# A minibinder against YALI0F18403p

A lone histidine marks the binding site on YALI0F18403p, a fungal protein. It sits on a sheet alongside two valines, with basic side chains and hydrophobic loop residues around them. The binder is a 92-residue helical design that meets this face with its fourth and fifth helices. All structures and binding outcomes here are computed, not measured.

Target sequence: MKIKIKTLIGKEIEMDVEPEDQISVLKEKIEELEGIPPAQQRLVFTGKQLQDEKTIAENKIEAGASLHLVLALRGGN

Starting binder: SLLERELVNLLANAIKRIRGKSAEEIKAIAKEVLNSKEFKDIFKRGGVSEEILQKIIDNFIEVLEGADDENAEDLFELLSAESVLVFEELSQ

The predicted pose of the binder on its target:
């Protein structure tokens, strides 16, 4: 299914994901496309930061969903 | 840089204002701070275009719009930190 990742400056990244994919896999796909290490990535959906071990389905992310990518200087949650 | 320190100080003061507030209050404070002349002038003096500045403001507020009382403070802090990084990258 296709989802969109939006950054603070308005850059949009479209990618294909599967409901069983963990958020960590999504961060790896973003690294492949944008060169940003997963440790610097914070993904937000419906006002909540997504946890790496949860799946797309567990977060109720559906086709056409928009997620926000917020960048941190160094790793953290 | 001097402008970066001004931005950090502005956002640090905003973070102090939002502590212990509800999500609705935090969203209102975010809209006030990000739409202020002080905030906008820092970015403009740093050479950031008005178009990009408006996207930063709109997207910052959009991320907060979904937050509840338990998440809004942390998201404000996270977005504030990213705004400083984005400013540093885009300025000059």
């Amino acid at each position: 299914m296709k989802i969109k990742i939006k950054t603070l400056i308005g850059k949009e990244i479209e990618m294909d994901v599967e409901p069983e994919d963990q958020i960590s896999v999504l961060k790896e796909k973003i690294e492949e496309l944008e060169g940003i290490p997963p440790a610097q990535q914070r993904l937000v959906f419906t006002g909540k930061q997504l946890q790496d071990e949860k799946t797309i389905a567990e977060n109720k992310i559906e086709a056409g969903a928009s997620l926000h990518l917020v960048l941190a200087l160094r790793g953290g949650n | 840089s001097l402008l970066e320190r001004e931005l950090v100080n502005l956002l640090a003061n905003a973070i102090k204002r939002i502590r212990g507030k509800s999500a609705e209050e935090i969203k209102a404070i975010a809209k006030e701070v990000l739409n202020s002349k002080e905030f906008k002038d820092i970015f403009k003096r740093g050479g950031v275009s008005e178009e990009i500045l408006q996207k930063i403001i709109d997207n910052f507020i959009e991320v907060l719009e979904g937050a509840d009382d338990e998440n809004a403070e942390d998201l404000f802090e996270l977005l504030s930190a990213e705004s400083v990084l984005v400013f540093e990258e885009l300025s000059q």

Mutations are always in the binder, and residues on the other side are labelled as the target's. Each variant is built on and compared with the baseline, the best design up to that point.

## L75F/V86F

On helix 5, Leu75 rests against target Val44 and Gly47, while Val86 grazes target Leu8 and Ile9. The binder is altered by L75F/V86F, and its predicted grip is thereby greatly loosened.

Phe75 extends to target Lys48 and Gln49, and Phe86 covers target Leu8 and Ile9. However, Val63 loses target Val44 and Leu78 loses target Val70, suggesting that the added bulk props the surfaces apart.

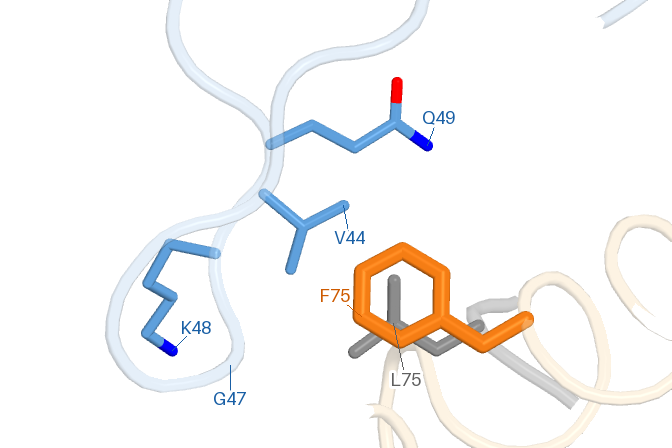
L75F beside target Val44, Gly47, Lys48 and Gln49, with the old side chain gray, the new one orange and target residues blue. Only one of the repeated predictions is pictured each time, with dashes for its possible hydrogen bonds; a bond that most other predictions lack is treated as absent in the text.

## I56F/S83W

Ile56, on helix 4, lies against target Leu8 and Ile9; Ser83, on helix 5, just reaches that leucine. Against the target, I56F/S83W registers as a large predicted regression from the baseline.

Phe56 keeps the same partners, Trp83 finds no lasting contact, and Lys55 loses target Ile9. There may be too little room for one or both rings.

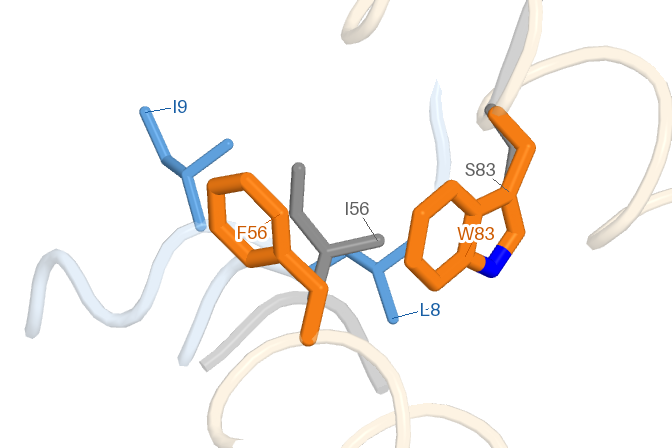
I56F/S83W with target Leu8 and Ile9.

## G66D/L85M

Gly66, in a loop, skims target Thr46 and Gly47, and Leu85, on helix 5, meets target Leu73. Were the binder to take on G66D/L85M, the expected result would be improved binding.

Asp66 settles against target Thr46, while Met85 keeps target Leu73. The added loop contact or methionine's flexibility could be responsible. Both mutations enter the baseline.

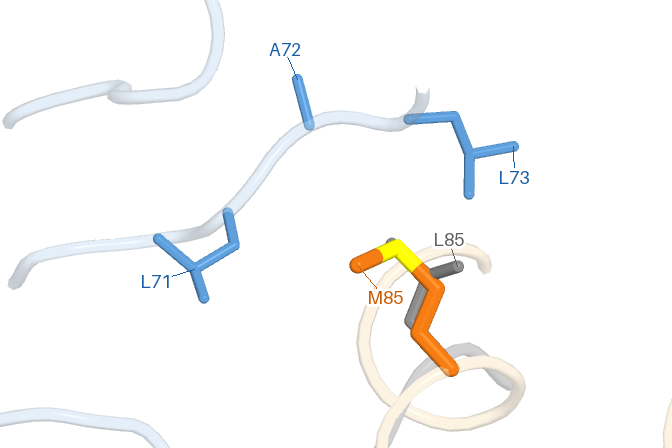
L85M with target Leu71, Ala72 and Leu73.

## L75I/M85E

Leu75 contacts target Val44 and Gly47, and Met85 contacts target Leu73. In the prediction, L75I/M85E seems to hurt binding.

Both positions keep their partners, and Glu85 adds a salt bridge to target Arg74. Yet Glu62, Leu79 and Glu82 lose their packing with target His68, Val70 and Leu71, respectively. Isoleucine branches close to the backbone and may shift how the helix sits.

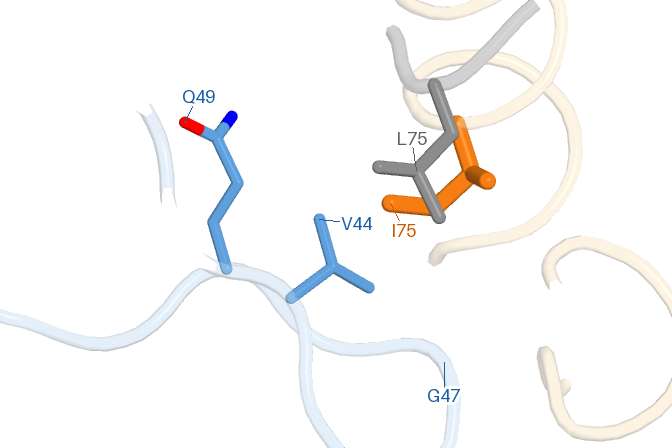
L75I with target Val44, Gly47 and Gln49.

## N71D/M85E

Loop residue Asn71 brushes target Gly47 and Lys48, while Met85 leans on target Leu73. For N71D/M85E, the computed binding verdict is about neutral, and the baseline stays.

Asp71 and Asp68 form salt bridges with target Lys48, as does Glu85 with target Arg74. Such pairs at the rim probably gain little, because water already solvates the charges well.

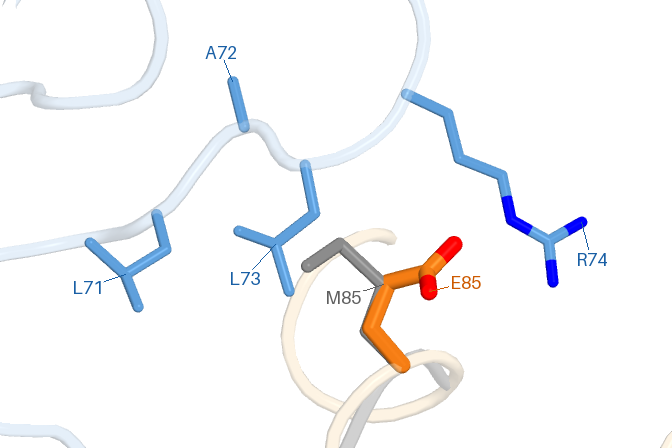
M85E with target Leu71, Ala72, Leu73 and Arg74.

## L75P/L78G

Leu75 covers target Val44 and Gly47; one turn along helix 5, Leu78 covers target Arg42 and Val70. Predicted binding after L75P/L78G is far worse than that of the baseline.

The variant cannot be placed reliably on the target, so its contacts are unknown. Proline and glycine both tend to destabilize helices, which likely compounds the loss of two hydrophobic side chains.

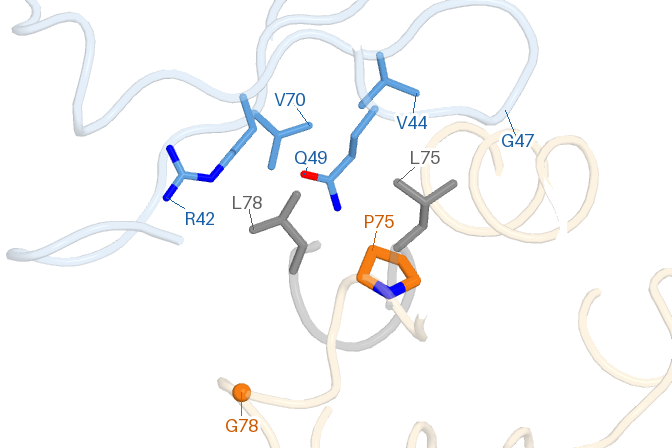
L75P/L78G laid onto the earlier design's pose, with target Arg42, Val44, Gly47 and Val70.

## L75V/L78V

The same two leucines span target Arg42, Val44, Gly47 and Val70. Altering the binder by L75V/L78V loosens its modelled grip sharply.

Val75 hardly reaches target Gly47, and Val78 retains only target Val70. Glu62, Leu79 and Glu82 also lose packing. Hydrophobicity alone appears insufficient: valine is shorter than leucine and less suited to a helix.

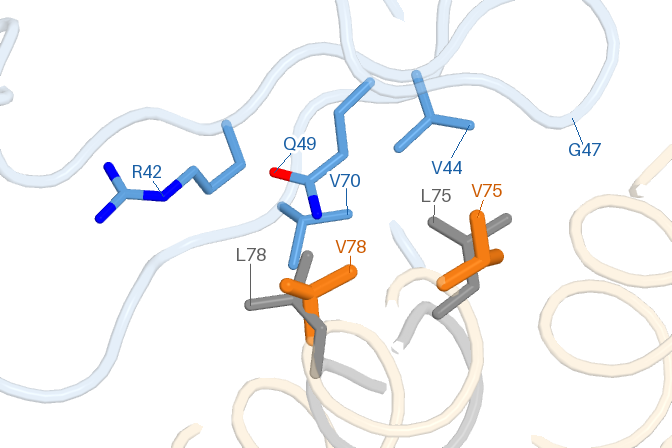
L75V/L78V with target Arg42, Val44, Gly47 and Val70.

## L79Y/M85E

Leu79, on helix 5, sits against target Val70, and Met85 against target Leu73. L79Y/M85E comes out as a large computed regression from the baseline.

Tyr79 touches target Leu8 and Val70, but Glu85 nearly leaves target Leu73, and Glu82 stops packing against target Leu71. Since M85E is tolerated alongside N71D, a tyrosine crowding the center is the likelier cause.

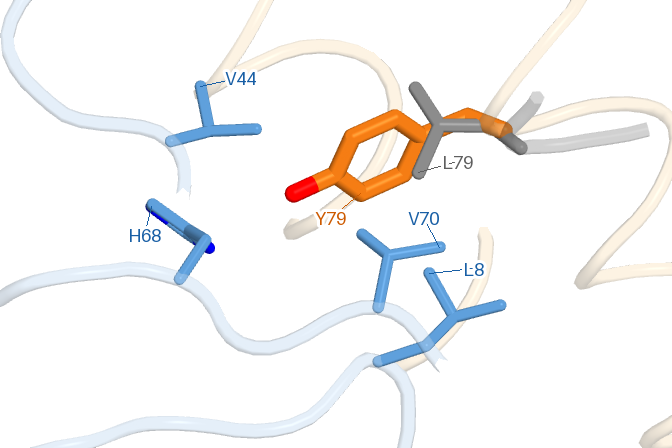
L79Y with target Leu8, Val44, His68 and Val70.

## E82S/V86I

Glu82, on helix 5, lies across target Leu8, Val70 and Leu71, hydrogen-bonding to the backbone of the last. Val86 touches target Ile9. Were the binder to adopt E82S/V86I, predicted binding would improve.

Ser82 keeps just the hydrogen bond, and Ile86 reaches both target Leu8 and Ile9. Leu79 gains packing with target Leu8 as Ile56 loses it, and Met85 gains target Ala72. A small polar residue may let the helix settle closer, or isoleucine may fill the space better; the two effects cannot be separated. Both mutations join the baseline.

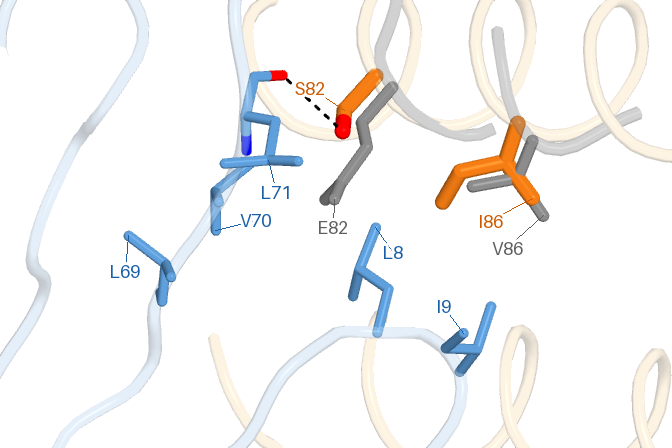
E82S/V86I with target Leu8, Ile9, Val70 and Leu71.

## I52M/N71H

Ile52, on helix 4, only grazes target Ile9, as Asn71 does target Gly47 and Lys48. As modelled, I52M/N71H seems binding-neutral, and it is not kept.

Met52 engages target Ile9 and His71 meets target Lys48, but Ile56 loses target Ile9. The variant may simply trade one contact for another.

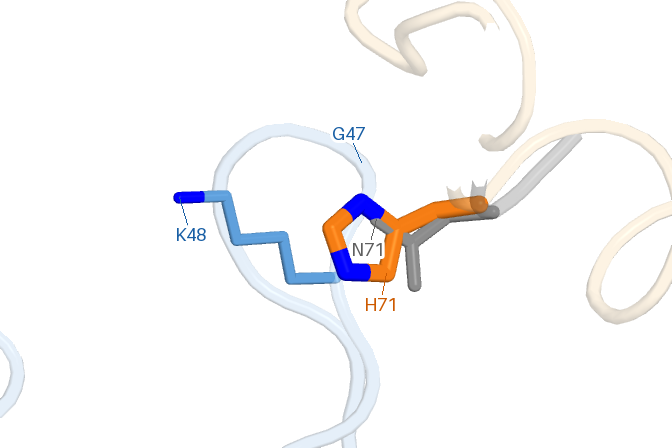
N71H with target Gly47 and Lys48.

## L79S/S82V

Leu79 now contacts target Leu8 and Val70, and Ser82 bonds to the backbone of target Leu71. Looking at L79S/S82V, the predicted verdict is strongly unfavorable.

Ser79 scarcely reaches its partners. Val82 contacts target Leu8, Val70 and Leu71 but lacks the hydrogen bond, and Asn59 loses a bond to the backbone of target Thr7. Reversing the hydrophobic and polar roles probably mismatches this surface.

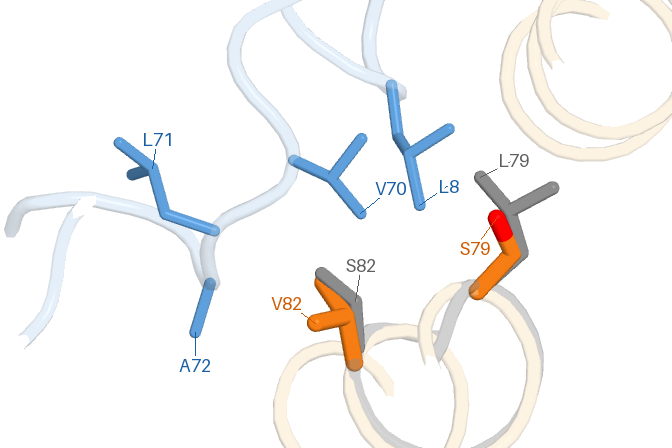
L79S/S82V with target Leu8, Val70, Leu71 and Ala72.

## N59V/V63K

On helix 4, Asn59 hydrogen-bonds to target Lys6 and the backbone of target Thr7 and Leu8. Val63 rests on target Val44 and His68. Binding after N59V/V63K is expected to be much worse than the baseline's.

No trustworthy arrangement of the complex emerges. Valine's side chain cannot make hydrogen bonds, and lysine would bring a charge into a largely nonpolar spot, so either could be responsible.

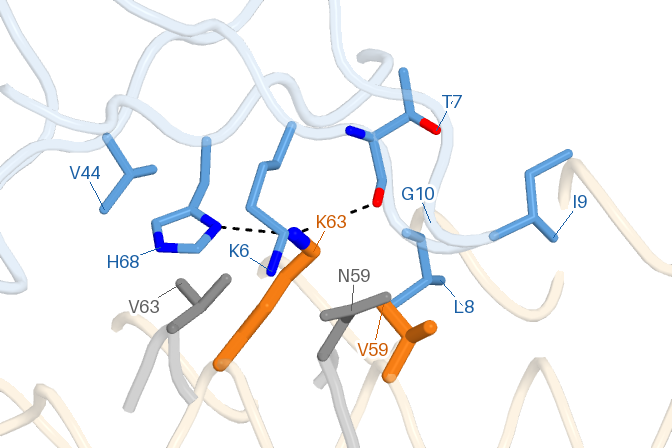
N59V/V63K with target Lys6, Thr7, Leu8, Val44 and His68.

## E62G/I86S

Glu62, on helix 4, forms a salt bridge with target Lys6 and touches target His68. Ile86 covers target Leu8 and Ile9. The binder is altered by E62G/I86S, and its predicted hold is thereby loosened.

The salt bridge disappears, and both new residues make only glancing contact. Packing with target Leu8 passes from Leu79 back to Ile56. Trimming either side chain could explain the loss.

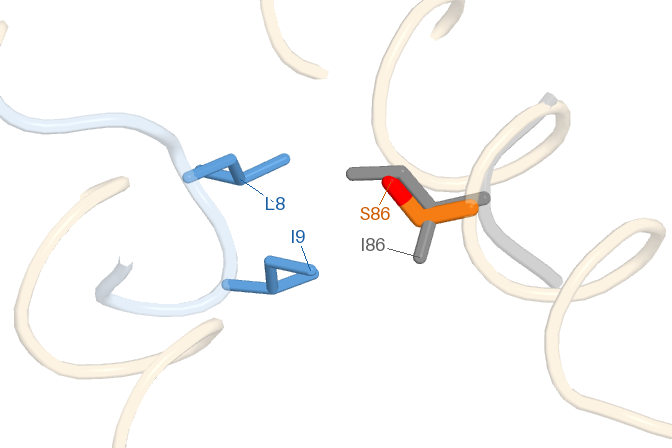
I86S with target Leu8 and Ile9.

## K55F/L75R

Lys55, on helix 4, lies along target Ile9, while Leu75 fits against target Val44, Gly47 and Gln49. K55F/L75R marks a severe predicted regression from the baseline.

The binder's placement is too uncertain to read contacts from. Arginine would put a positive charge on a hydrophobic patch flanked by target Arg42 and Lys48, a plausible cause, although Phe55 may contribute.

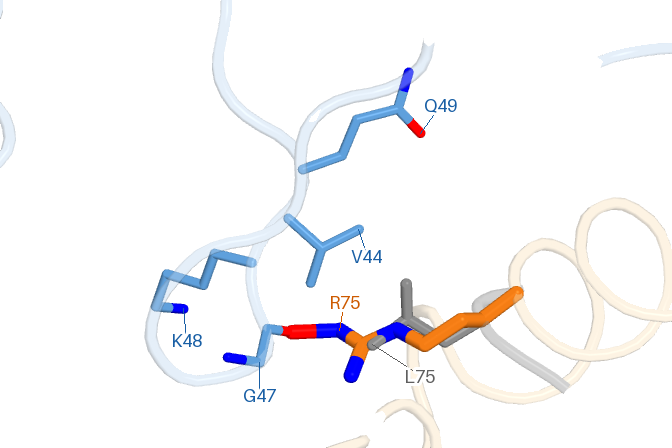
L75R with target Val44, Gly47, Lys48 and Gln49.

## V8T/V63T

The binder's Val8, on helix 1, has no consistent target contact; Val63 touches target Val44 and His68. Were the binder to take on V8T/V63T, computed binding would be essentially unchanged. The baseline stays.

Thr8 remains off the interface. Thr63 keeps both partners and adds a hydrogen bond to target His68. Threonine is shaped like valine, and the bond may just repay the cost of burying its hydroxyl.

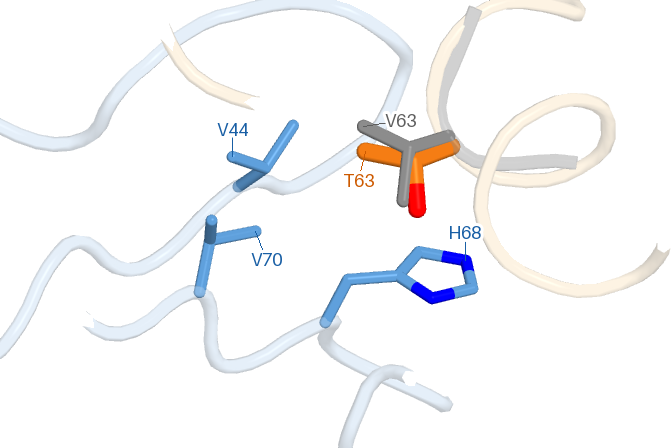
V63T with target Val44, His68 and Val70.

## N59Q/N71Y

Asn59 bonds to target Lys6 and the backbone of target Thr7 and Leu8, while Asn71 skims target Gly47 and Lys48. By prediction, N59Q/N71Y seems to hurt binding.

Gln59 touches target Lys6 and Leu8 but makes none of those bonds. Tyr71 meets target Lys48, and Leu75 loses target Gln49. Other variants tolerate changes at position 71, so the likelier cause is glutamine's extra methylene misplacing the amide.

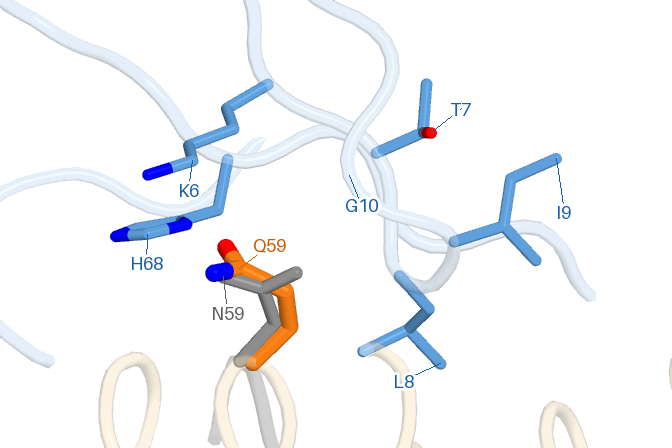
N59Q with target Lys6, Thr7, Leu8 and His68.

## G66D/E82S/L85M/V86I

The best design overall carries these four mutations. It is predicted to bind better than the start, and its interface is modelled with confidence.

Final binder: SLLERELVNLLANAIKRIRGKSAEEIKAIAKEVLNSKEFKDIFKRGGVSEEILQKIIDNFIEVLEDADDENAEDLFELLSASSVMIFEELSQ

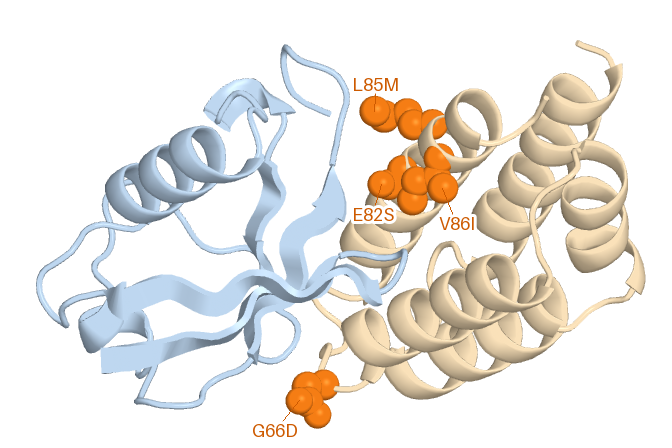
The whole final complex, with the target pale blue, the binder pale orange and side chains that differ from the start as orange spheres.

## What this target wants

The predictions favor an aliphatic core on helix 5: leucines at 75, 78 and 79 over target Val44, Val70 and Leu8, with Ile86 against target Leu8 and Ile9, and Met85 beside target Ala72 and Leu73. On helix 4, Lys55 and Ile56 flank target Ile9, and position 63 takes a compact valine or threonine against target Val44 and His68.

They also favor short polar side chains that reach the target's backbone, namely Asn59 and Ser82. At the edge, Glu62 pairs with target Lys6 and Asp66 rests on target Thr46.

Because mutations come in pairs, preferences at single positions remain inferences. The patterns to avoid are aromatic rings or positive charges in the core, shortened or β-branched replacements for its leucines, helix-breaking residues, and loss of the backbone hydrogen bonds. Extra salt bridges to target Lys48 and Arg74 bring no evident predicted gain.